Target, a glyoxalase superfamily protein from Bdellovibrio (possibly one domain of it): MTRSRIESLKTRAKLLQKSKAKNGEQIQLKDALNKIANLSGFENWRELKHTLEVNDLLINPRGRGPQTLPWFKSYAEALAFRDESNGILVPYQKDFFVADEDYLKALNLDAQDPDLLKVGRNWAEPKDKAAWERLLQRMTKES

Starting antibody Fv: VH: EVQLVQSGAEVKKPGASVKVSCKASGYTFTFSYMHWVRQAPGQGLEWMGRIDLGNGVTNYAQKFQGRVTMTRDTSISTAYMELSRLRSDDTAVYYCARGYMEYWGQGTLVTVSS VL: QSVLTQPPSVSEAPRQRVTISCSGSSSKFESMGVHWYQQLPGKAPKLLIYYNNNRAAGVSDRFSGSKSGTSASLAISGLQSEDEADYYCAAYDPDTKTTVFGGGTKLTVL

This is the structural model for those sequences.
């Protein structure tokens, strides 16, 4: 339930903001979100949110295990291998793997999907946010 | 089961060109790179270049820049490597290899002799 | 352009362990992934290890890879006569988008 987790973390950020205000410290919601992300081991809220959205796909795999794919603990190494192999860099928890067509098929995606082309092959940093949101809808749709 | 099947052996004279084909099956042809690697008799592997099978963009080793042309025909899932102005030291087995070179063709012997 | 240096040959007795080194001439090598290939006589190369220490599908756990600094190593334990082959390291340079192979190492099992 990654969507529930994101909303729960947003609620905790709002509570942090209110707690800070009660103690005389005004912070923006963005700053509170980033602090929550830091407590969870991420650089910022954007990184945490993207990781959780992709991890929801992995929590509900239809026989799609990432352990059969090239796997990396380092973002820099995963990005280098994505470039070398022409694969798709996918974040998973604090790690990364490089996906192929079989992974896309398991997610009910066509390798020629127009939104996939717009998003690019680094799902930790999608190039087109609207296309990314449409892809997420299709990947999580019940069949 | 990815399969890469290359064209047959060729004999060429110095100054000619050769075009080797590599037909792929068992995966989406446009999802990957195709590499070309050669091996002269008794020598090691020598990377020649690669082509993005989706968009046709190539990267060549400096040694072959200006003599090699890599192309593909997506309608028949086939990649090509053409080497021009052949010399006797271009005699080698030429391989195609997919992606990060996890699958290899059987090799094509090109002999360049006067 | 990086040059990958391998010993021309290594030998070791059956059931023993051997290592094959691969050294990069450029500091870039430290951030590059190293792949290892086996080439049996008359055959196409076969991928053993991808990106430093990951075994390719179907490769025996007798084969392992490692990398530290400007040096990478392929280790083969429990040597068997069928391990006699040429072994190549390779690395990809993301700046130039090119790949280079090492010169190869002939393994003899004596």
């Amino acid at each position: 339930m990654t969507r529930s987790r994101i909303e729960s973390l947003k609620t905790r950020a709002k509570l942090l903001q209110k707690s800070k205000a009660k103690n005389g410290e005004q912070i923006q919601l963005k700053d509170a979100l980033n602090k929550i992300a830091n407590l969870s081991g991420f650089e910022n809220w954007r990184e945490l949110k993207h990781t959780l959205e992709v991890n929801d796909l992995l929590i509900n795999p239809r026989g799609r295990g990432p352990q059969t794919l090239p796997w990396f603990k380092s973002y820099a190494e995963a990005l280098a291998f994505r470039d070398e192999s022409n694969g798709i860099l996918v974040p998973y928890q604090k790690d990364f793997f490089v996906a192929d067509e079989d992974y896309l098929k398991a997610l009910n995606l066509d390798a020629q999907d127009p939104d996939l082309l717009k998003v690019g092959r680094n799902w930790a940093e999608p190039k087109d946010k609207a296309a990314w949101e449409r892809l997420l809808q299709r990947m999580t749709k019940e069949s | 089961e990815v399969q890469l099947v290359q064209s047959g052996a060729e004999v060429k004279k110095p100054g000619a060109s050769v075009k080797v084909s590599c037909k792929a099956s068992g995966y989406t042809f446009t999802f990957s790179y195709m590499h070309w690697v050669r091996q002269a008799p008794g020598q090691g592997l020598e990377w020649m270049g690669r082509i993005d099978l989706g968009n046709g963009v190539t990267n060549y080793a400096q040694k072959f820049q200006g003599r090699v042309t890599m192309t593909r025909d997506t309608s028949i899932s086939t990649a090509y490597m053409e080497l021009s102005r052949l010399r006797s030291d271009d005699t080698a087995v030429y391989y195609c290899a997919r992606g990060y070179m996890e699958y290899w063709g059987q090799g094509t012997l090109v002999t360049v002799s006067s | 352009q990086s040059v990958l240096t391998q010993p021309p040959s290594v030998s070791e007795a059956p059931r023993q362990r051997v290592t094959i080194s691969c050294s990069g001439s450029s500091s870039k090598f430290e951030s590059m992934g190293v792949h290892w290939y086996q080439q049996l006589p008359g055959k196409a190369p076969k991928l053993l290890i991808y990106y430093n220490n990951n075994r390719a599908a179907g490769v025996s756990d007798r084969f392992s890879g490692s990398k530290s600094g400007t040096s990478a190593s392929l280790a083969i334990s429990g040597l068997q006569s069928e391990d006699e082959a040429d072994y190549y390291c390779a690395a990809y340079d993301p700046d130039t988008k090119t790949t280079v192979f090492g010169g190869g190492t002939k393994l003899t099992v004596l």

The site combined a hydrophobic patch (target P70, F72 and F81) with an acidic and polar stretch (target D83 to N86) and a second acidic area around target D100 and E101. The light chain and CDR-H3 covered the patch, while CDR-H1 reached across to target E101. Numbering is sequential along each chain and follows no antibody scheme.

All structures were modeled, and every effect on binding is a prediction, not a measurement.

## Light-chain Y50D

The first candidate put aspartate in place of a framework tyrosine that rested against target P70 and F81. Benchmarked against the starting design, it ranked far lower for predicted binding. It could not be placed reliably on the target, plausibly because a short, charged side chain suited this hydrophobic surface poorly.

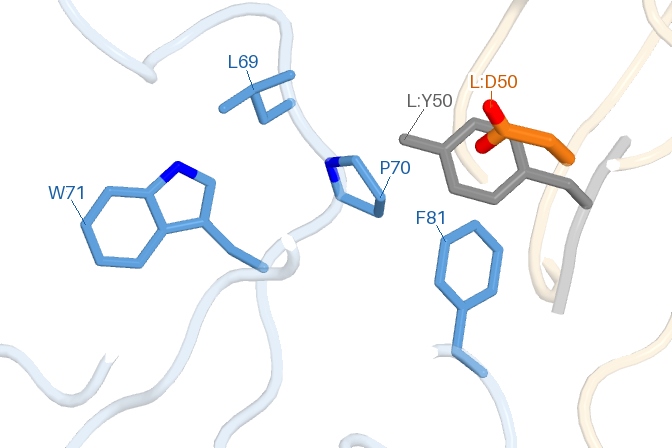
Light-chain Y50D near target P70 and F81, with the old side chain gray, the new one orange and target residues blue. These views use one predicted model apiece and draw its polar contacts as dashes; the text counts only contacts that most of the models share.

## Heavy-chain F31N

In CDR-H1, F31 lay against target I88, D100, E101, L104 and R121, and its backbone hydrogen-bonded to that arginine. With F31N, predicted binding weakened. The asparagine bonded instead to the backbone and side chain of target N86, which apparently did not repay the lost nonpolar packing.

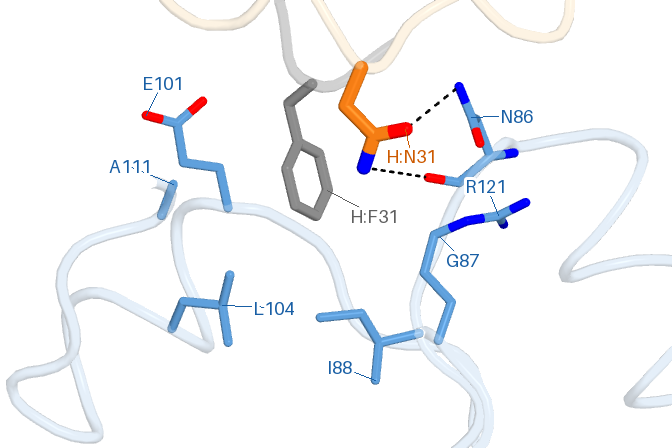
Heavy-chain F31N with target N86, I88, E101 and R121.

## Heavy-chain T30E

Next door, heavy-chain T30 formed a hydrogen bond with target Q112. The binder bearing T30E was predicted to perform like the starting design, which was retained. Glutamate only grazed target Q112, suggesting that the bond contributed little.

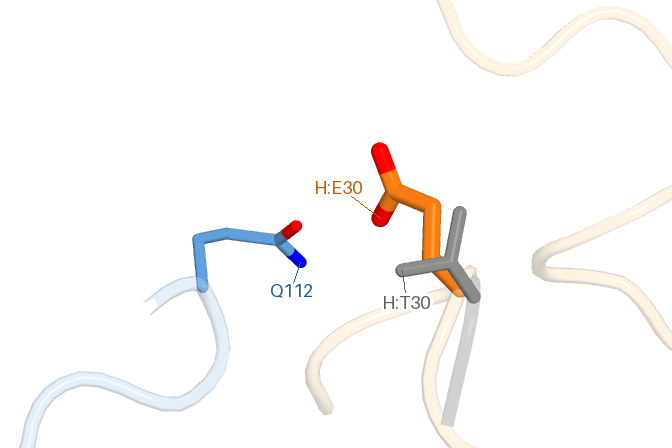
Heavy-chain T30E beside target Q112.

## Heavy-chain F31L

Leucine replaced the ring that touched target I88, D100, E101, L104 and R121. Compared with the starting design, F31L was predicted to enhance affinity, and this candidate became the best design so far.

The leucine contacted target D100 and E101 and made a backbone hydrogen bond to the latter. Heavy-chain T30 also gained bonds to target E101, and heavy-chain D52 to target N86. A smaller side chain that was still nonpolar may have let the loop settle where its polar groups could pair.

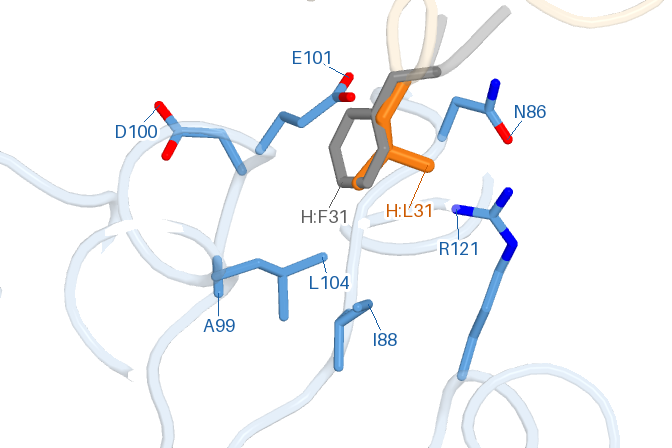
Heavy-chain F31L with target N86, D100, E101 and R121.

## Light-chain N54D

In CDR-L2, N54 made only glancing contact with target W71 and F72. The N54D variant was predicted to associate far less readily than the best design so far. No dependable bound arrangement emerged, and the faint original contacts do not explain so large a loss. An added negative charge may have been unwelcome at an acidic site.

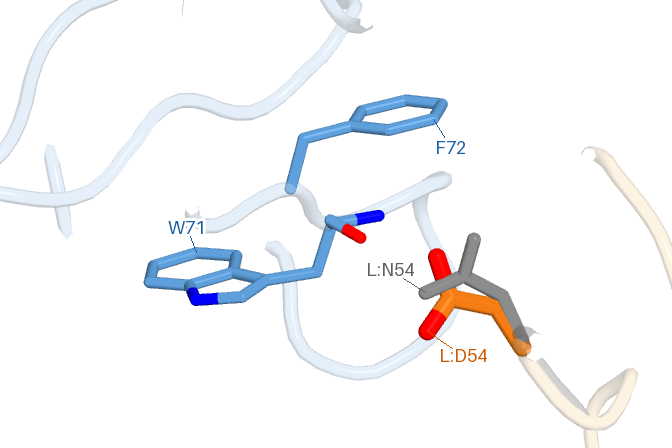
Light-chain N54D overlaid on the earlier design's pose, near target W71 and F72.

## Heavy-chain Y100N

In CDR-H3, Y100 sat against target P70, F81 and S85. Following Y100N, the complex was predicted to be much less stable. Asparagine merely brushed target S85, the binder shifted, and heavy-chain T30 and L31 lost their hydrogen bonds to target E101. The ring probably both covered the patch and held the heavy chain in position.

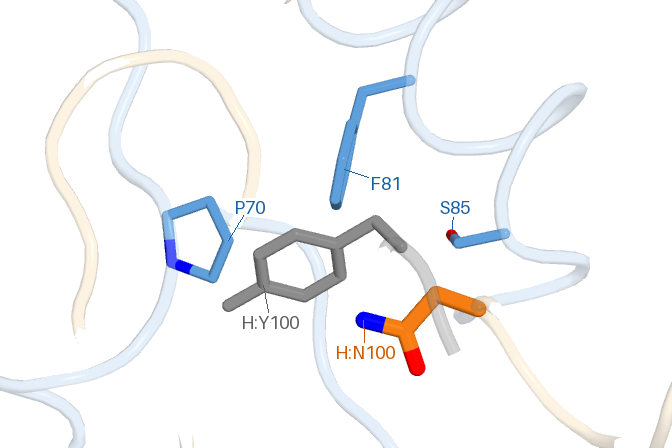
Heavy-chain Y100N facing target P70, F81 and S85.

## Heavy-chain Y33F

This mutation removed the hydroxyl from a CDR-H1 tyrosine lying along target E84, S85 and N86. The candidate ranked about level with the best design so far for predicted binding and was not adopted. Phenylalanine kept the same packing, while heavy-chain T28 gained a hydrogen bond to target E101 and the heavy-chain S32 backbone gained one to target N86. The hydroxyl appeared dispensable.

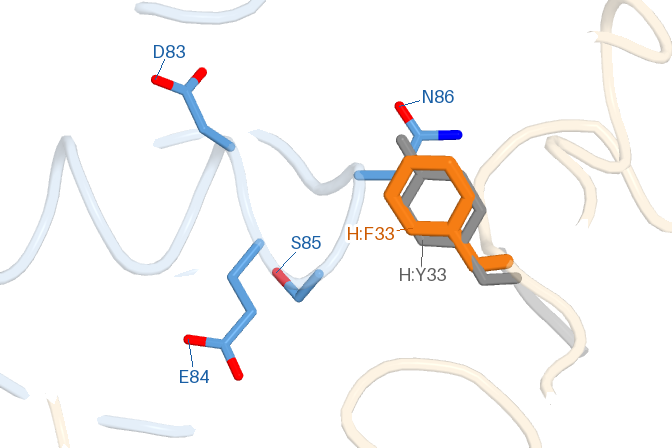
Heavy-chain Y33F alongside target D83 to N86.

## Light-chain Y50V

Light-chain Y50 now touched target P70, F72 and F81 and hydrogen-bonded to the backbone of target W71. With Y50V, predicted binding improved, making heavy-chain F31L + light-chain Y50V the best design so far.

Valine still met target P70 and F81. Light-chain N54 gained packing against that proline, and heavy-chain R50 bonded to the target E84 backbone. On the other hand, heavy-chain T30 lost its bonds to target E101, heavy-chain Y33 lost contact with target E84, and heavy-chain E102 approached the similarly charged target D100. A compact hydrophobic residue may have allowed a closer fit that outweighed these costs.

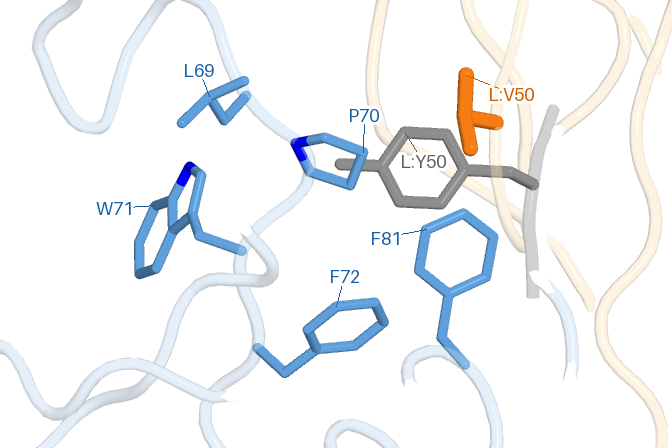
Light-chain Y50V with target P70, W71, F72 and F81.

## Heavy-chain Y33F in the double mutant

In this background, heavy-chain Y33 rested on target S85 and N86. The binder bearing Y33F matched the best design so far in predicted binding and was not kept. The ring's contacts persisted, although heavy-chain T28 lost its packing against target E101. Again, the hydroxyl seemed to add little.

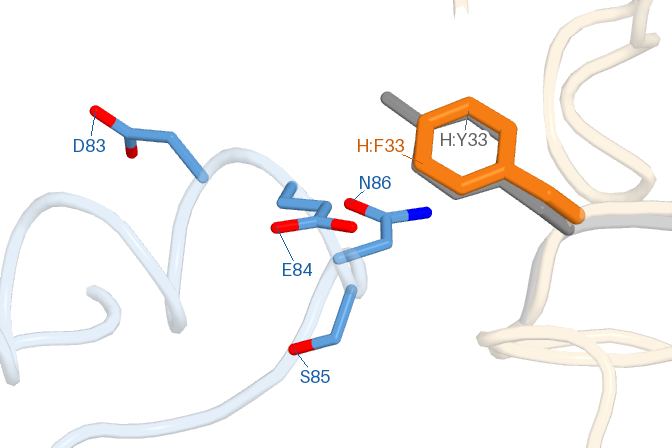
Heavy-chain Y33F near target E84, S85 and N86.

## Light-chain N54Y

Light-chain N54 now lay against target P70 and hydrogen-bonded to the target W71 backbone. N54Y was predicted to reduce affinity relative to the best design so far.

Tyrosine kept both interactions and added packing against target W71. Light-chain H35 gained packing with target E84, while light-chain Y92 and K97 gained a hydrogen bond and a salt bridge, respectively, to target D83. Heavy-chain L31 lost contact with target A111, but these mostly favorable changes leave the decline unexplained.

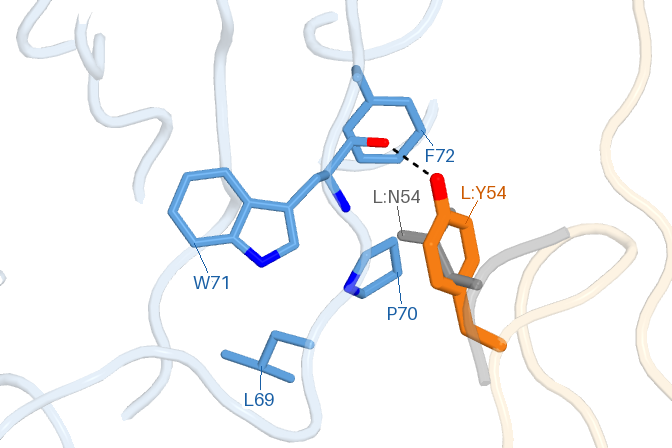
Light-chain N54Y beside target P70, W71 and F72.

## Light-chain N54H

Histidine was tried in place of the same asparagine, which engaged target P70 and W71. The variant was expected to associate less readily than the best design so far. Histidine touched target P70 but lacked the backbone bond, and both heavy-chain Y100 and light-chain V50 lost their packing against that proline. Together with N54Y, this suggested that a ring here disturbed the surrounding fit.

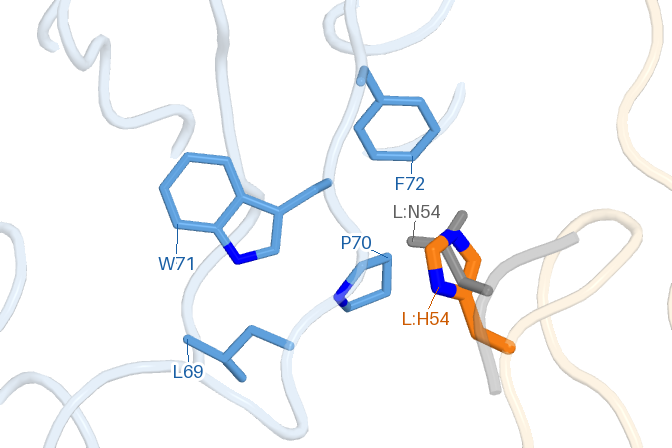
Light-chain N54H beside target L69 to F72.

## Light-chain Y51E

In CDR-L2, Y51 contacted target F72, E77 and F81. Following Y51E, the modeled complex was far less stable. Glutamate still reached both phenylalanines but sat close to target E84, and light-chain N54 lost its packing against target P70. Charge repulsion probably compounded the loss of the aromatic ring.

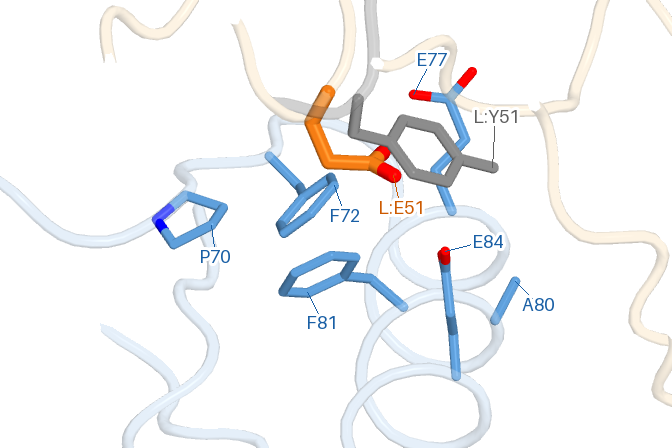
Light-chain Y51E with target F72, E77, F81 and E84.

## Heavy-chain T30R

Arginine replaced the threonine that hydrogen-bonded to target Q112. Benchmarked against the best design so far, the candidate ranked about equally for predicted binding and was set aside. It traded that bond for one from its backbone to target E101, with no salt bridge. The position appeared tolerant of either charge.

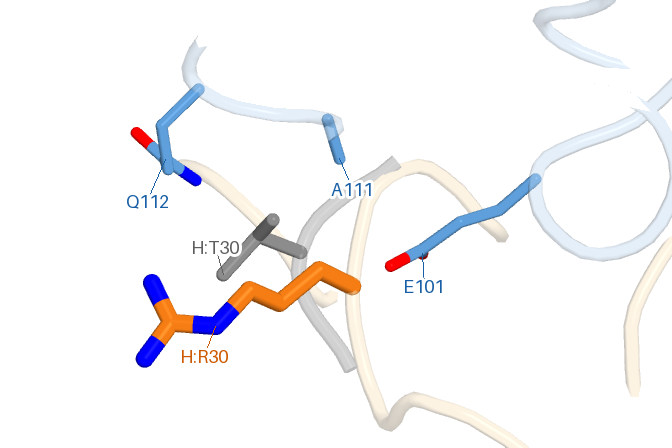
Heavy-chain T30R near target E101, A111 and Q112.

## Light-chain V50I

Light-chain V50 sat against target P70 and F81. With V50I, predicted binding held steady, and valine was retained. Isoleucine touched the same residues, so its extra carbon apparently fitted without adding anything useful.

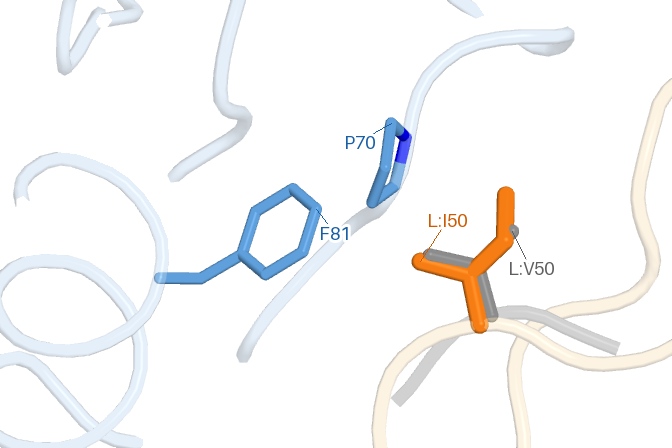
Light-chain V50I facing target P70 and F81.

## Heavy-chain Y33N

This mutation removed the ring lying over target S85 and N86. The binder bearing Y33N was predicted to underperform the best design so far. Asparagine touched target N86 and bonded to the target E84 backbone, while heavy-chain R50 lost its own bond there and heavy-chain T30 lost its bond to target Q112. Gains elsewhere, including a heavy-chain L31 backbone bond to target R121, seemingly could not make up for the ring.

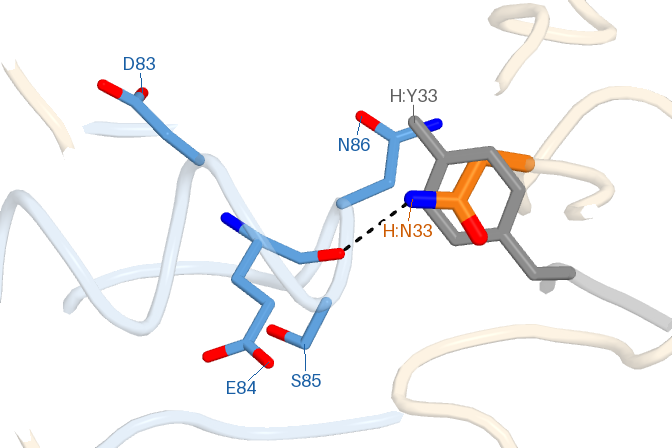
Heavy-chain Y33N alongside target E84, S85 and N86.

## Light-chain Y51L

Leucine replaced the tyrosine that met target F72, E77 and F81. Compared with the best design so far, Y51L was predicted to lower affinity. Leucine contacted target P70, F72 and F81, but the binder shifted, with heavy-chain Y33 and R50 bonding to the target D83 backbone and heavy-chain Y100 leaving target P70. A nonpolar residue did less harm than glutamate, yet the broad ring probably positioned the binder better.

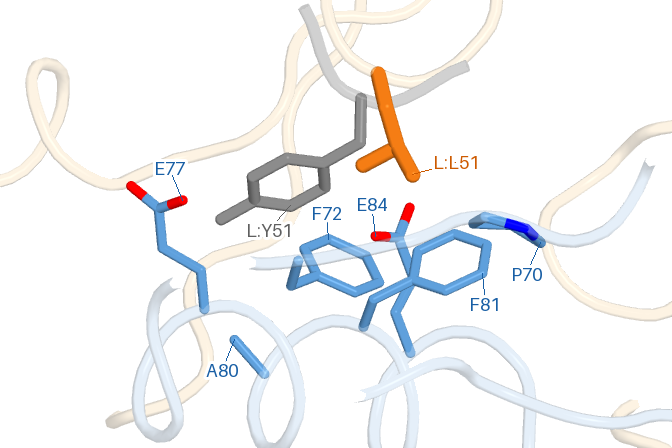
Light-chain Y51L with target P70, F72, E77 and F81.

## Heavy-chain Y100E

Glutamate replaced the CDR-H3 tyrosine covering target P70, F81 and S85. The variant was predicted to associate much less readily than the best design so far. Its placement was too uncertain to assign contacts. As with Y100N, losing the ring was a likely cause, and a negative charge may also have suited the patch poorly.

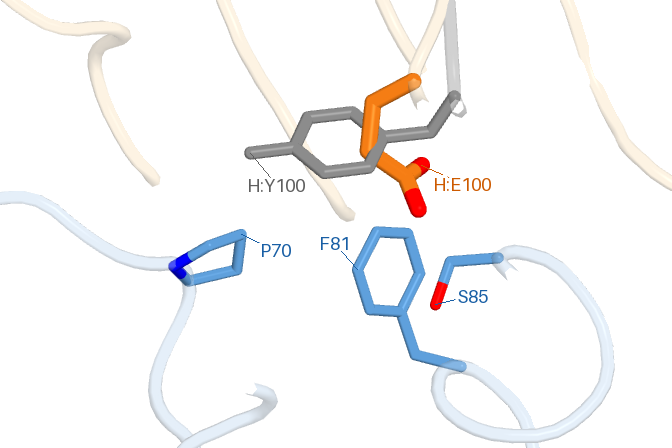
Heavy-chain Y100E overlaid on the earlier design's pose, near target P70, F81 and S85.

## The resulting design and the target's preferences

The overall best design was heavy-chain F31L + light-chain Y50V. It was predicted to bind better than the start, and its interface was modeled with moderate confidence.

Final sequences: VH: EVQLVQSGAEVKKPGASVKVSCKASGYTFTLSYMHWVRQAPGQGLEWMGRIDLGNGVTNYAQKFQGRVTMTRDTSISTAYMELSRLRSDDTAVYYCARGYMEYWGQGTLVTVSS VL: QSVLTQPPSVSEAPRQRVTISCSGSSSKFESMGVHWYQQLPGKAPKLLIVYNNNRAAGVSDRFSGSKSGTSASLAISGLQSEDEADYYCAAYDPDTKTTVFGGGTKLTVL

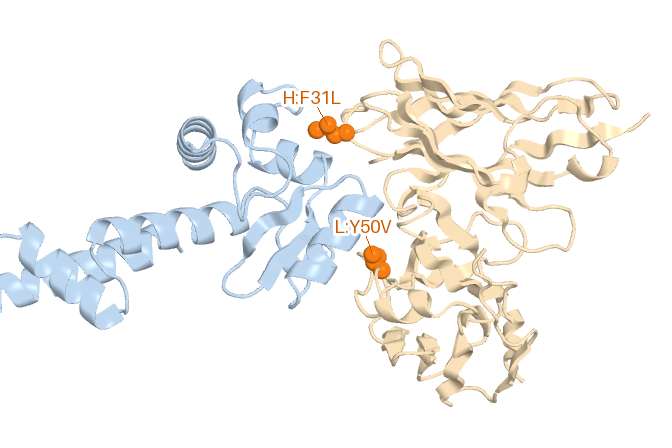
The whole final complex, with the target pale blue, the binder pale orange and the side chains of heavy-chain F31L + light-chain Y50V as orange spheres.

The predictions favored an interface built around target P70, F72 and F81, with tyrosines at heavy-chain 100 and light-chain 51 and a compact hydrophobic residue, valine or isoleucine, at light-chain 50. At light-chain 54, they preferred asparagine to every replacement tried. In CDR-H1, they favored leucine at 31, beside target E101, and an aromatic ring at 33, with or without a hydroxyl. Heavy-chain 30 accepted threonine, glutamate or arginine.

The changes to avoid were acidic residues around the hydrophobic patch (light-chain 50, 51 and 54 and heavy-chain 100), asparagine in place of the packing residues at heavy-chain 31, 33 and 100, and rings at light-chain 54. Extra contacts alone did not reliably improve predicted binding.